# Antibody Fv edits against a bacterial DUF2442 domain-containing protein

The target was a bacterial DUF2442 domain-containing protein.

Target sequence: MPKIKSVKPVDKRQLRVTFECGTEKLYDCSRLLTRPEFQLLKTPAFFNSVRVDPGGYGISWNDNVDISEYELWTNGKTVTAATSPGLSVSSSPIEF

Starting Fv, numbered sequentially along each chain: VH: EVKLVESEGGLVQPGSSMKFSCTASGFSLSLRDMAWVRQVPGKGLEWVANIYINGGSTDYLDSLKSRFIISRDNAKNILYLQMSSLKSEDTATYYCARARHGQGFWYWGQGTTLTVSS VL: DIVMTQSQKFMSTSVGDRVSVTCKASQNINKNLAWYQQKPGQSPKALIYSASYRLSGVPDRFTGSGSGTDFTLTINNVQSEDLAYFCQQAKSTPYTFGGGTKLEIK

Structure prediction before any mutation:
């Protein structure tokens, strides 16, 4: 499994995940919101506080609310840049 | 609050079978790597088995692989350890644990004691 | 298999002291090392993950350090409880634990 390099909240329910191999995935947290331990993600400040775990093995909001690199890799959608590989801060939605 | 509660232990004879369950609350078992770890009184800890998030693939201490089966019921949020052909060296306290990949076991049950004695 | 060695089985100390518990891996495990505390009659409690990171609620008097093969748990201001500490490599199966270090507190 590729290790996680960075995570960035995009929207109130999505995460842009960059792996150390260079692949980017867009992960939709919506399906997790039906589970009791993930209800806190509905709070924007909590959702936006996500961080990469040391070693890149997952991402966390607290000790109980986290997502593994396996889940992000397997169920994230690969992002393909439409034009330039340059940095896009506020809007980088990519659709085919 | 995360909680892990193992089923009652027991005293069994060599060659017997035993099944432990571990009831998880405060999190979804299906989204976590889970483990069994055992401790012989006065000795260190020994990892027994993992069951992984990725379709429920499993991994075992090689010496136990032929006799021990880890499994789970995601609907009931219960982890299991089926043990067969028990030997006196299987006498230990067995802990249910929640794993974090690359980071060890962050949550442990209270433990349940198996005694295998003739 | 990766063998984890805690060469000091017992350490005598007093309340308020600083002690260092060491752990050596038989091969490079990067920073994939966890530390556990165990009190008599209780299950292990995770203290440190990834060699140096404390779990939430763990006091900052516990400090983990090291990388590769040599690791240390430093305990400042030792408390009056009779406690044991175990290291564990989390790099690869079979996951393996050190034999433990028990503090004997006067």
């Amino acid at each position: 499994m590729p290790k996680i390099k960075s995570v960035k909240p995009v929207d109130k329910r999505q995460l842009r995940v960059t792996f150390e191999c260079g692949t980017e995935k867009l992960y939709d947290c919506s399906r997790l919101l039906t589970r009791p331990e993930f209800q806190l993600l509905k709070t924007p400040a909590f959702f936006n506080s996500v961080r990469v775990d040391p070693g890149g093995y997952g991402i966390s909001w607290n000790d109980n609310v986290d997502i593994s690199e396996y889940e992000l890799w397997t169920n994230g959608k690969t992002v393909t840049a439409a034009t330039s590989p340059g940095l896009s801060v506020s809007s980088s939605p990519i659709e085919f | 609050e995360v909680k892990l509660v193992e089923s009652e232990g027991g005293l069994v004879q060599p060659g017997s079978s035993m099944k432990f369950s571990c009831t998880a609350s405060g999190f979804s078992l299906s989204l976590r790597d889970m483990a069994w770890v055992r401790q012989v009184p006065g000795k260190g800890l020994e990892w027994v088995a993992n069951i992984y998030i990725n379709g429920g693939s499993t991994d075992y201490l090689d010496s136990l692989k032929s006799r021990f089966i880890i499994s789970r019921d995601n609907a009931k949020n219960i982890l299991y350890l089926q043990m067969s052909s028990l030997k006196s060296e299987d006498t230990a306290t067995y802990y249910c644990a929640r794993a974090r990949h690359g980071q060890g076991f962050w949550y442990w049950g209270q433990g349940t004691t198996l005694t295998v004695s003739s | 298999d990766i063998v984890m060695t805690q060469s000091q089985k017992f350490m005598s100390t007093s309340v308020g002291d600083r002690v260092s518990v060491t752990c050596k891996a038989s091969q490079n495990i990067n920073k994939n090392l966890a530390w556990y505390q165990q009190k008599p009659g209780q299950s292990p409690k995770a203290l440190i993950y990834s060699a140096s990171y404390r779990l939430s609620g763990v006091p900052d008097r516990f400090t983990g350090s090291g990388s590769g093969t040599d690791f240390t748990l430093t305990i400042n201001n030792v408390q009056s409880e009779d406690l044991a500490y175990f290291c564990q490599q989390a790099k690869s199966t079979p996951y393996t634990f050190g034999g433990g270090t028990k503090l004997e507190i006067k």

All structures and effects on binding described here were computational predictions, not measurements.

## CDR-H1 and CDR-L2

The first mutant combined heavy-chain F27K and L31K. F27 had only grazed target E37 and N64, while L31 had packed against target R35 and F38. The mutant ranked far worse and could not be placed reliably on the target. A lysine beside R35 may have brought charge repulsion, and losing F27 may have unsettled the loop.

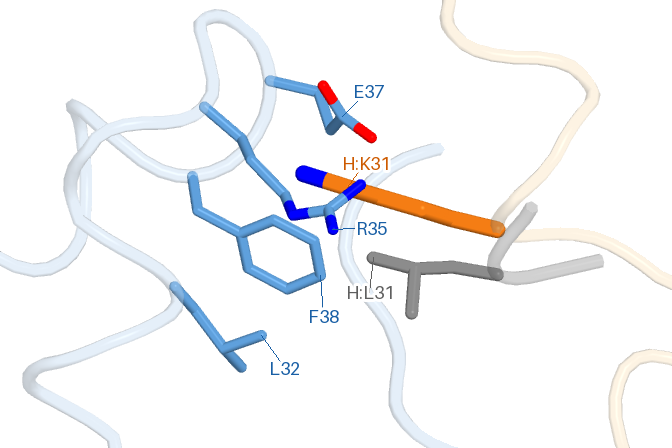
Heavy-chain L31K near target R35 and F38, with the old side chain gray, the new one orange and target residues blue. In every panel, a dashed line is a polar contact in that particular model; a bond that most other predictions lack is treated as absent in the text.

Light-chain L55I and S56P came next. L55 had brushed target D63, which S56 had hydrogen-bonded through both backbone and side chain. The calculation strongly disfavored the pair and left the pose uncertain. Proline has neither an amide hydrogen nor a hydroxyl, so losing those bonds was a plausible cause.

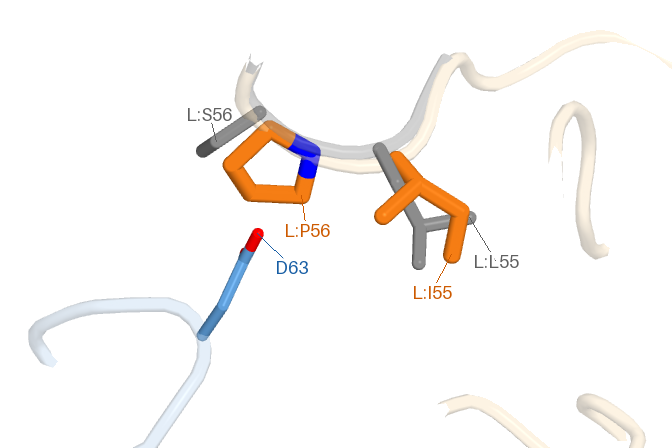
Light-chain S56P and L55I beside target D63.

## The heavy-chain loops and light-chain framework

Heavy-chain I53Y and H101K changed an isoleucine that had rested on target Y70 and a histidine that had packed against target Y57 and hydrogen-bonded E69. The modelled interaction got stronger, and this mutant became the parent sequence. Y53 lay against Y70 and E71 and hydrogen-bonded the latter, while K101 kept the Y57 contact and formed a salt bridge with E69. Either edit could have supplied the gain. Elsewhere, heavy-chain R32 gained a salt bridge to target E37, and heavy-chain S28 lost side-chain hydrogen bonds to target R35 and E37.

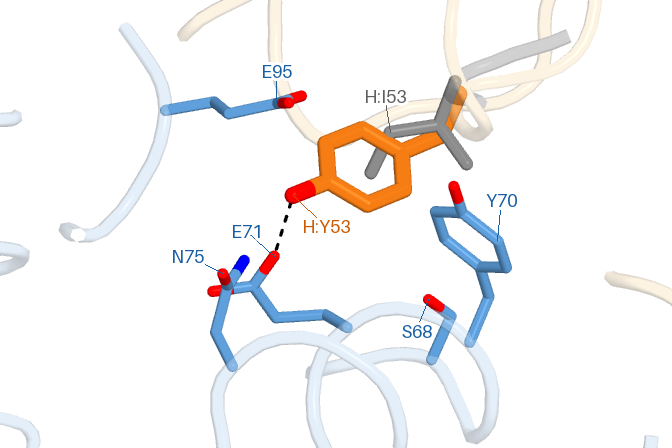
Heavy-chain I53Y near target S68, Y70 and E71.

Heavy-chain N54L was paired with light-chain Y49D. N54 had leaned on target Y70, and the framework residue Y49 on target P54. This was a much poorer predicted binder, with no dependable pose. Replacing an aromatic ring with a charge beside the nonpolar proline may have contributed.

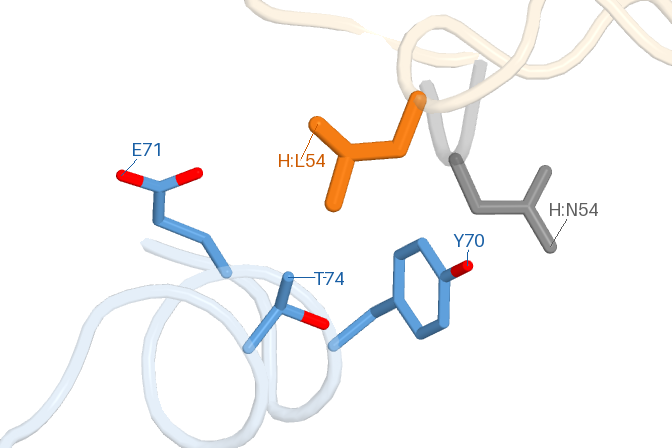
Heavy-chain N54L near target Y70 and E71.

Heavy-chain R32Y replaced an arginine that had formed salt bridges with target E37 and D66 and hydrogen bonds to the backbone of N64 and D66. The edit was predicted to be highly deleterious, and the complex was no longer well defined. A neutral ring probably could not replace a positive group between two acids.

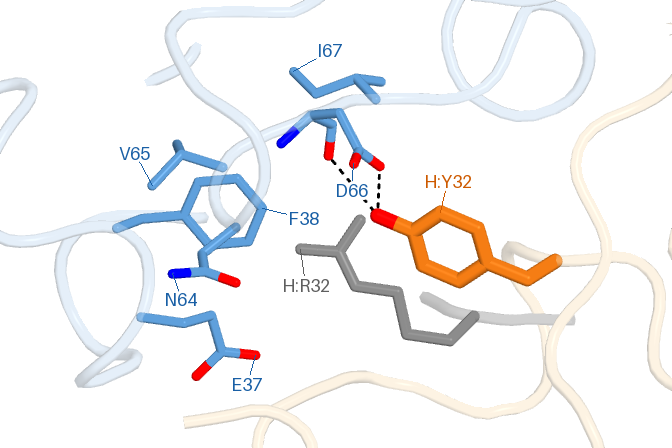
Heavy-chain R32Y among target E37, N64 and D66.

Heavy-chain N54K and Q103L were tried together. N54 had contacted target Y70, and Q103 had hydrogen-bonded the backbone of target P54. The calculation favored the mutant, and both edits were kept. K54 still lay on Y70, L103 packed against target D53, and light-chain S50 now met P54. Added packing or extra positive charge near an acidic surface may have helped.

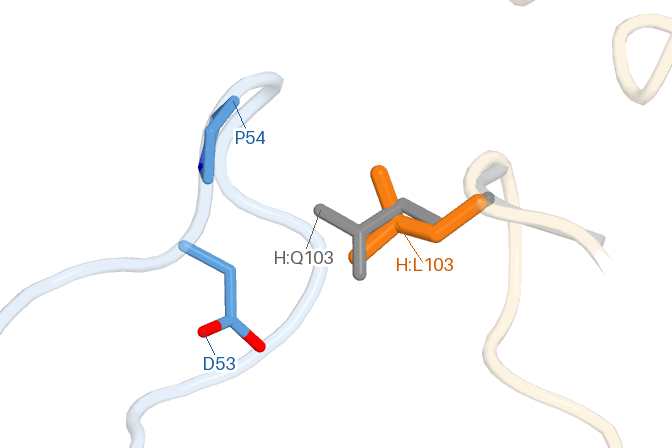
Heavy-chain Q103L beside target D53 and P54.

Heavy-chain L31A and L103V shortened two leucines, the first packed against target R35 and F38 and the second against target D53. The modelled interaction got much weaker, and no reliable pose emerged. The smaller side chains may have fallen short of their partners, though their effects could not be separated.

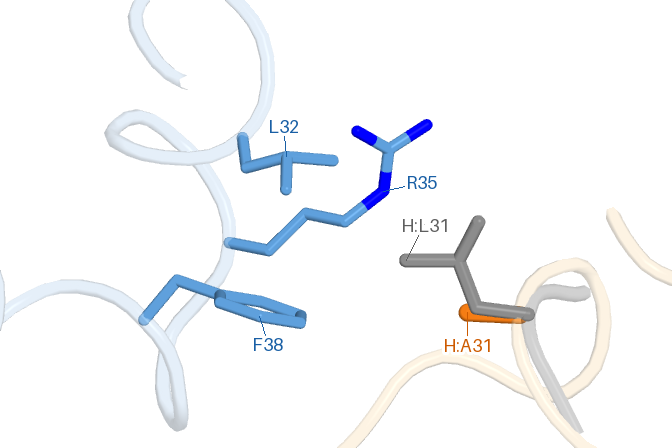
Heavy-chain L31A near target L32, R35 and F38.

Heavy-chain G26I and L103N altered a glycine whose backbone had hydrogen-bonded target N64 and the leucine on target D53. The pair ranked far below the parent sequence. I26 only skimmed target P36 and E37, as N103 did P54 and Y57. Despite new hydrogen bonds elsewhere, heavy-chain R98 lost its bonds to N64 and heavy-chain R32 its bond to the target D66 backbone, suggesting a disturbed fit around that loop.

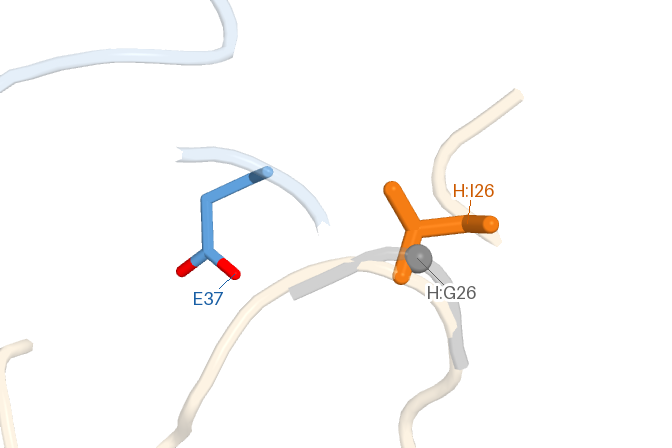
Heavy-chain G26I beside target E37.

Heavy-chain R32N revisited the arginine that had bridged target E37 and D66. It gave a far poorer predicted binder. N32 made no consistent target contact, and heavy-chain V2 and G26 lost their contacts with target N64, although heavy-chain S28 and Y53 gained hydrogen bonds. Together with R32Y, this pointed to a need for arginine's charge and hydrogen-bonding reach.

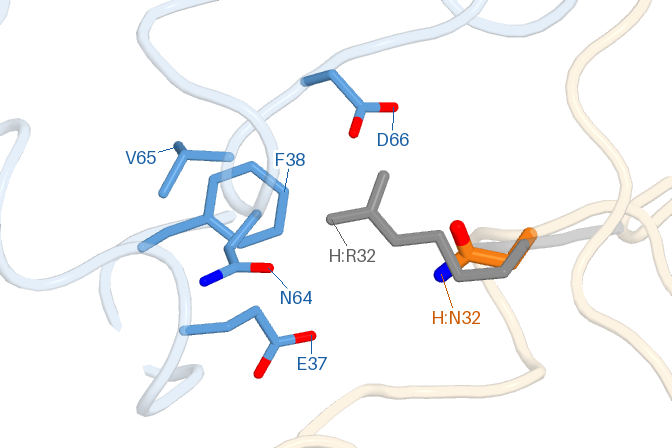
Heavy-chain R32N among target E37, N64 and D66.

Heavy-chain F27H and L31S followed. In the parent sequence, F27 had packed against target E37, and L31 against target R35 and F38. The mutant was heavily disfavored by the calculation, and its placement was uncertain. Both edits reduced hydrophobic surface, which may have been needed to seat CDR-H1.

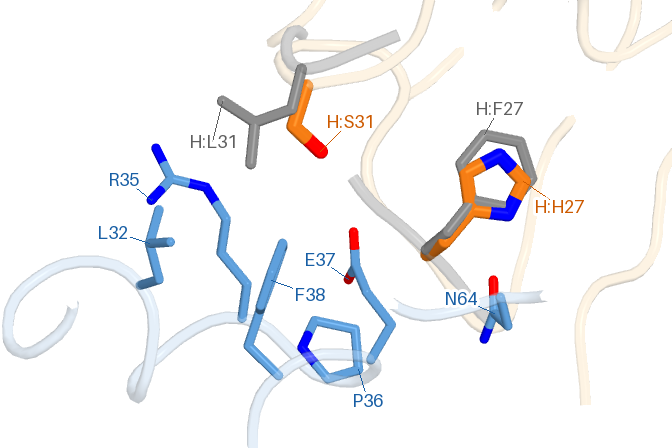
Heavy-chain L31S and F27H near target R35, E37 and F38.

## Around target Y70 and Y57

Heavy-chain Y53R removed the ring that had lain against target Y70 and E71 and hydrogen-bonded E71. The modelled interaction weakened sharply. R53 packed against target S68 and Y70 and hydrogen-bonded S68, but formed no salt bridge with E71. These contacts did not readily explain so large a drop.

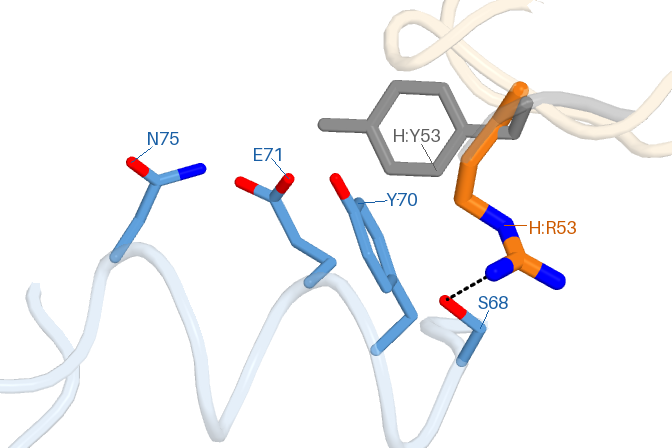
Heavy-chain Y53R near target S68, Y70 and E71.

Heavy-chain G102A added a methyl group where glycine had scarcely reached target Y57. The edit was predicted to be beneficial and joined the parent sequence. A102 packed against Y57, probably filling a small gap beside the ring.

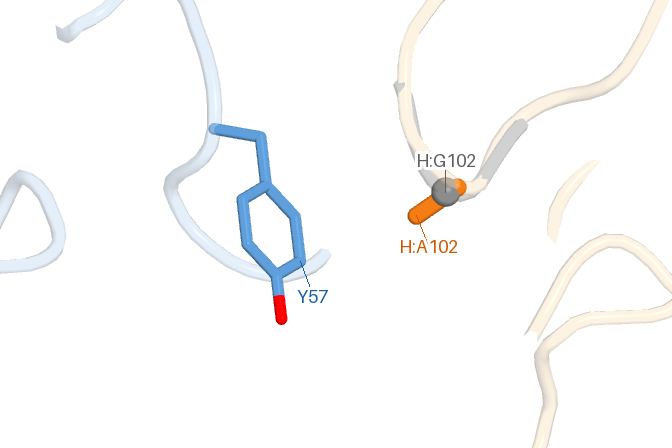
Heavy-chain G102A beside target Y57.

## Around target R35 and across the heavy-chain face

Heavy-chain S30N and L31D changed a serine that had hydrogen-bonded target R35 and the leucine on R35 and F38. The mutant ranked much worse. N30 had no stable partner, while D31 formed a salt bridge with R35 but lost F38 and sat near target E37. Lost contacts and repulsion between the acids probably outweighed both that bridge and a new one from heavy-chain K54 to target E71.

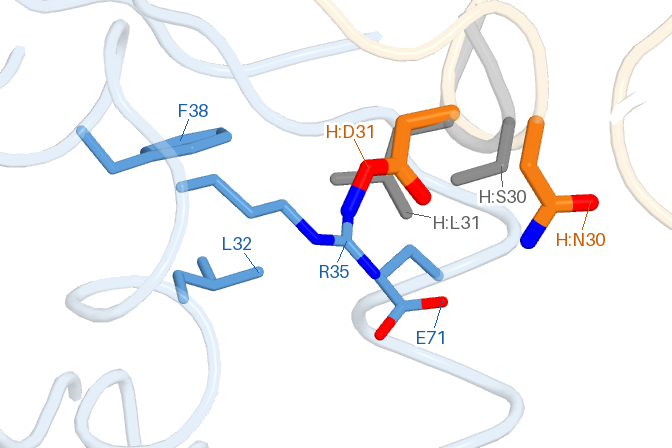
Heavy-chain L31D and S30N near target R35 and F38.

Heavy-chain S28N was combined with heavy-chain L103G. S28 had packed against target R35 and made a backbone hydrogen bond to E37, and L103 had rested on target D53. Predicted binding was far poorer, with no trustworthy pose. Glycine may have removed packing and loosened CDR-H3, but S28N could also have been responsible.

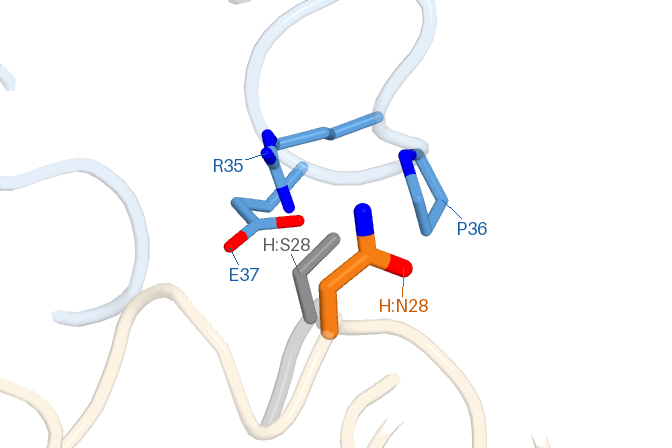
Heavy-chain S28N near target R35, P36 and E37.

Heavy-chain S30D, on its own, replaced the serine hydrogen-bonded to target R35. This mutant ranked better and became the parent sequence. D30 formed a salt bridge with R35, so the gain probably came from turning a neutral hydrogen bond into a charge pair while leaving heavy-chain L31 in place.

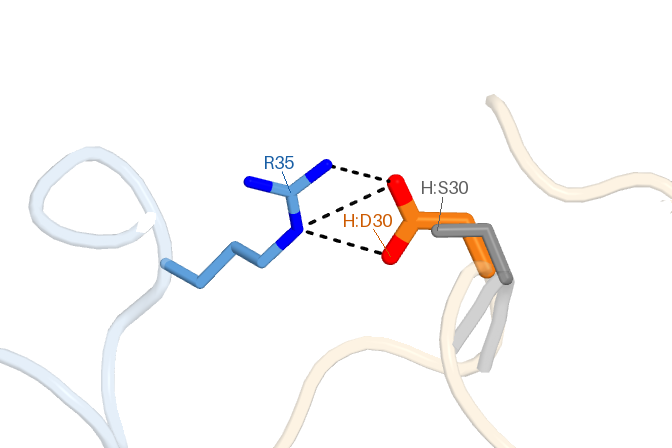
Heavy-chain S30D beside target R35.

Heavy-chain Y53E and W106H exchanged the tyrosine on target Y70 and E71 and a tryptophan on target D63. The pair was predicted to be roughly neutral and was not kept. E53 retained Y70 and hydrogen-bonded target S68, but lay near the like-charged E71, and H106 made no lasting contact. Heavy-chain R100 and K101 lost salt bridges to target D66 and E69, respectively. New hydrogen bonds from heavy-chain S28 and R98 may have compensated, though the contacts did not clearly explain the tie.

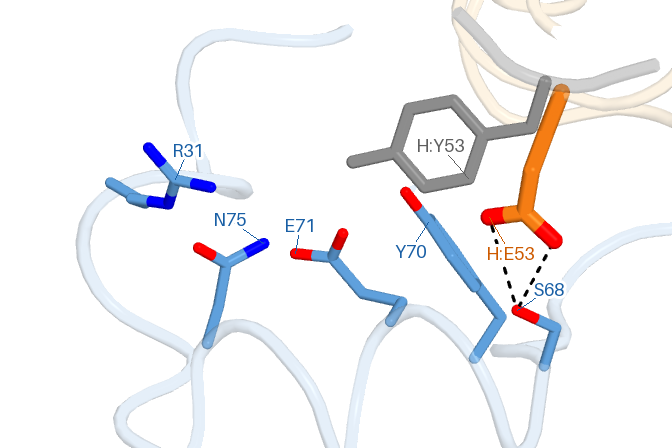
Heavy-chain Y53E near target S68, Y70 and E71.

Heavy-chain D30M replaced the aspartate paired with target R35. The modelled interaction got weaker. M30 only brushed R35, heavy-chain L31 no longer packed against it, and heavy-chain Y107 lost a hydrogen bond to the target N64 backbone. This supported a role for the negative charge at position 30.

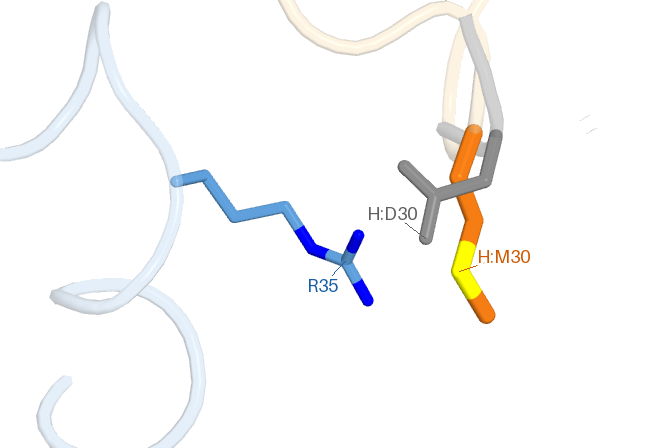
Heavy-chain D30M beside target R35.

Heavy-chain G26F placed a ring where glycine had made a backbone hydrogen bond to target N64. The calculation disfavored it. F26 lost that bond and made only glancing contact with target P36, E37 and N64. As with G26I, a bulky residue may have hindered a backbone shape that glycine allowed.

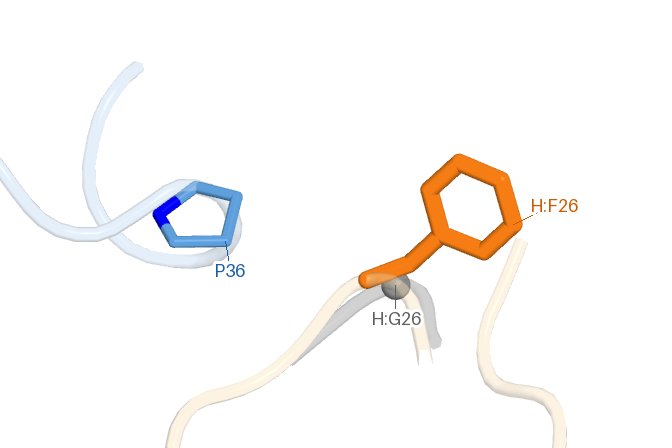
Heavy-chain G26F beside target P36.

## The whole interface

The best design carried heavy-chain S30D, I53Y, N54K, H101K, G102A and Q103L, with the light chain unchanged. It ranked far better than the starting Fv, and its interface was predicted with confidence.

Final Fv: VH: EVKLVESEGGLVQPGSSMKFSCTASGFSLDLRDMAWVRQVPGKGLEWVANIYYKGGSTDYLDSLKSRFIISRDNAKNILYLQMSSLKSEDTATYYCARARKALGFWYWGQGTTLTVSS VL: DIVMTQSQKFMSTSVGDRVSVTCKASQNINKNLAWYQQKPGQSPKALIYSASYRLSGVPDRFTGSGSGTDFTLTINNVQSEDLAYFCQQAKSTPYTFGGGTKLEIK

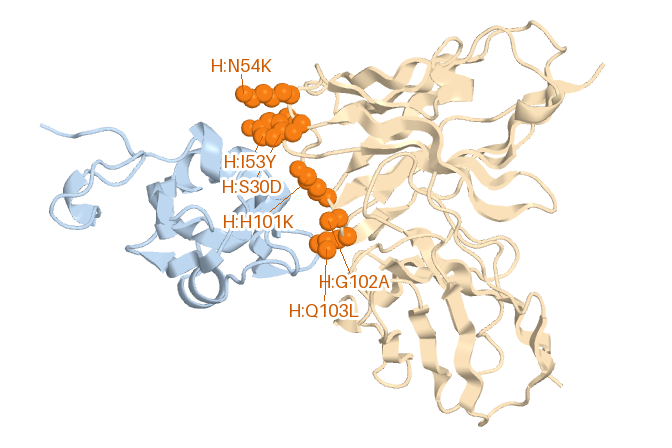
The final complex, with the target pale blue, the binder pale orange and side chains that differ from the start as orange spheres.

The predictions favored long, positive side chains facing the target's acids: heavy-chain R32 at E37 and D66, R98 at D66, R100 at D53 and D66, and K101 at E69. Of these, only R32 was tested alone. Target R35 was best matched by an acid at heavy-chain position 30, next to a leucine at 31 that also reached target F38.

Around those charges, the favored design packed a small heavy-chain A102 against target Y57, L103 against target D53, and Y53 and K54 against target Y70. Light-chain Y49 and Y53 lay on target P54, while light-chain S56 and heavy-chain W106 and Y107 held target D63.

The calculations argued against replacing heavy-chain R32, adding bulk at G26, removing the charge at D30 or putting arginine at position 53. Mutants with charged or smaller residues at heavy-chain 31, valine, asparagine or glycine at heavy-chain 103, or light-chain Y49D or S56P were also disfavored, although each of those edits came with a second one.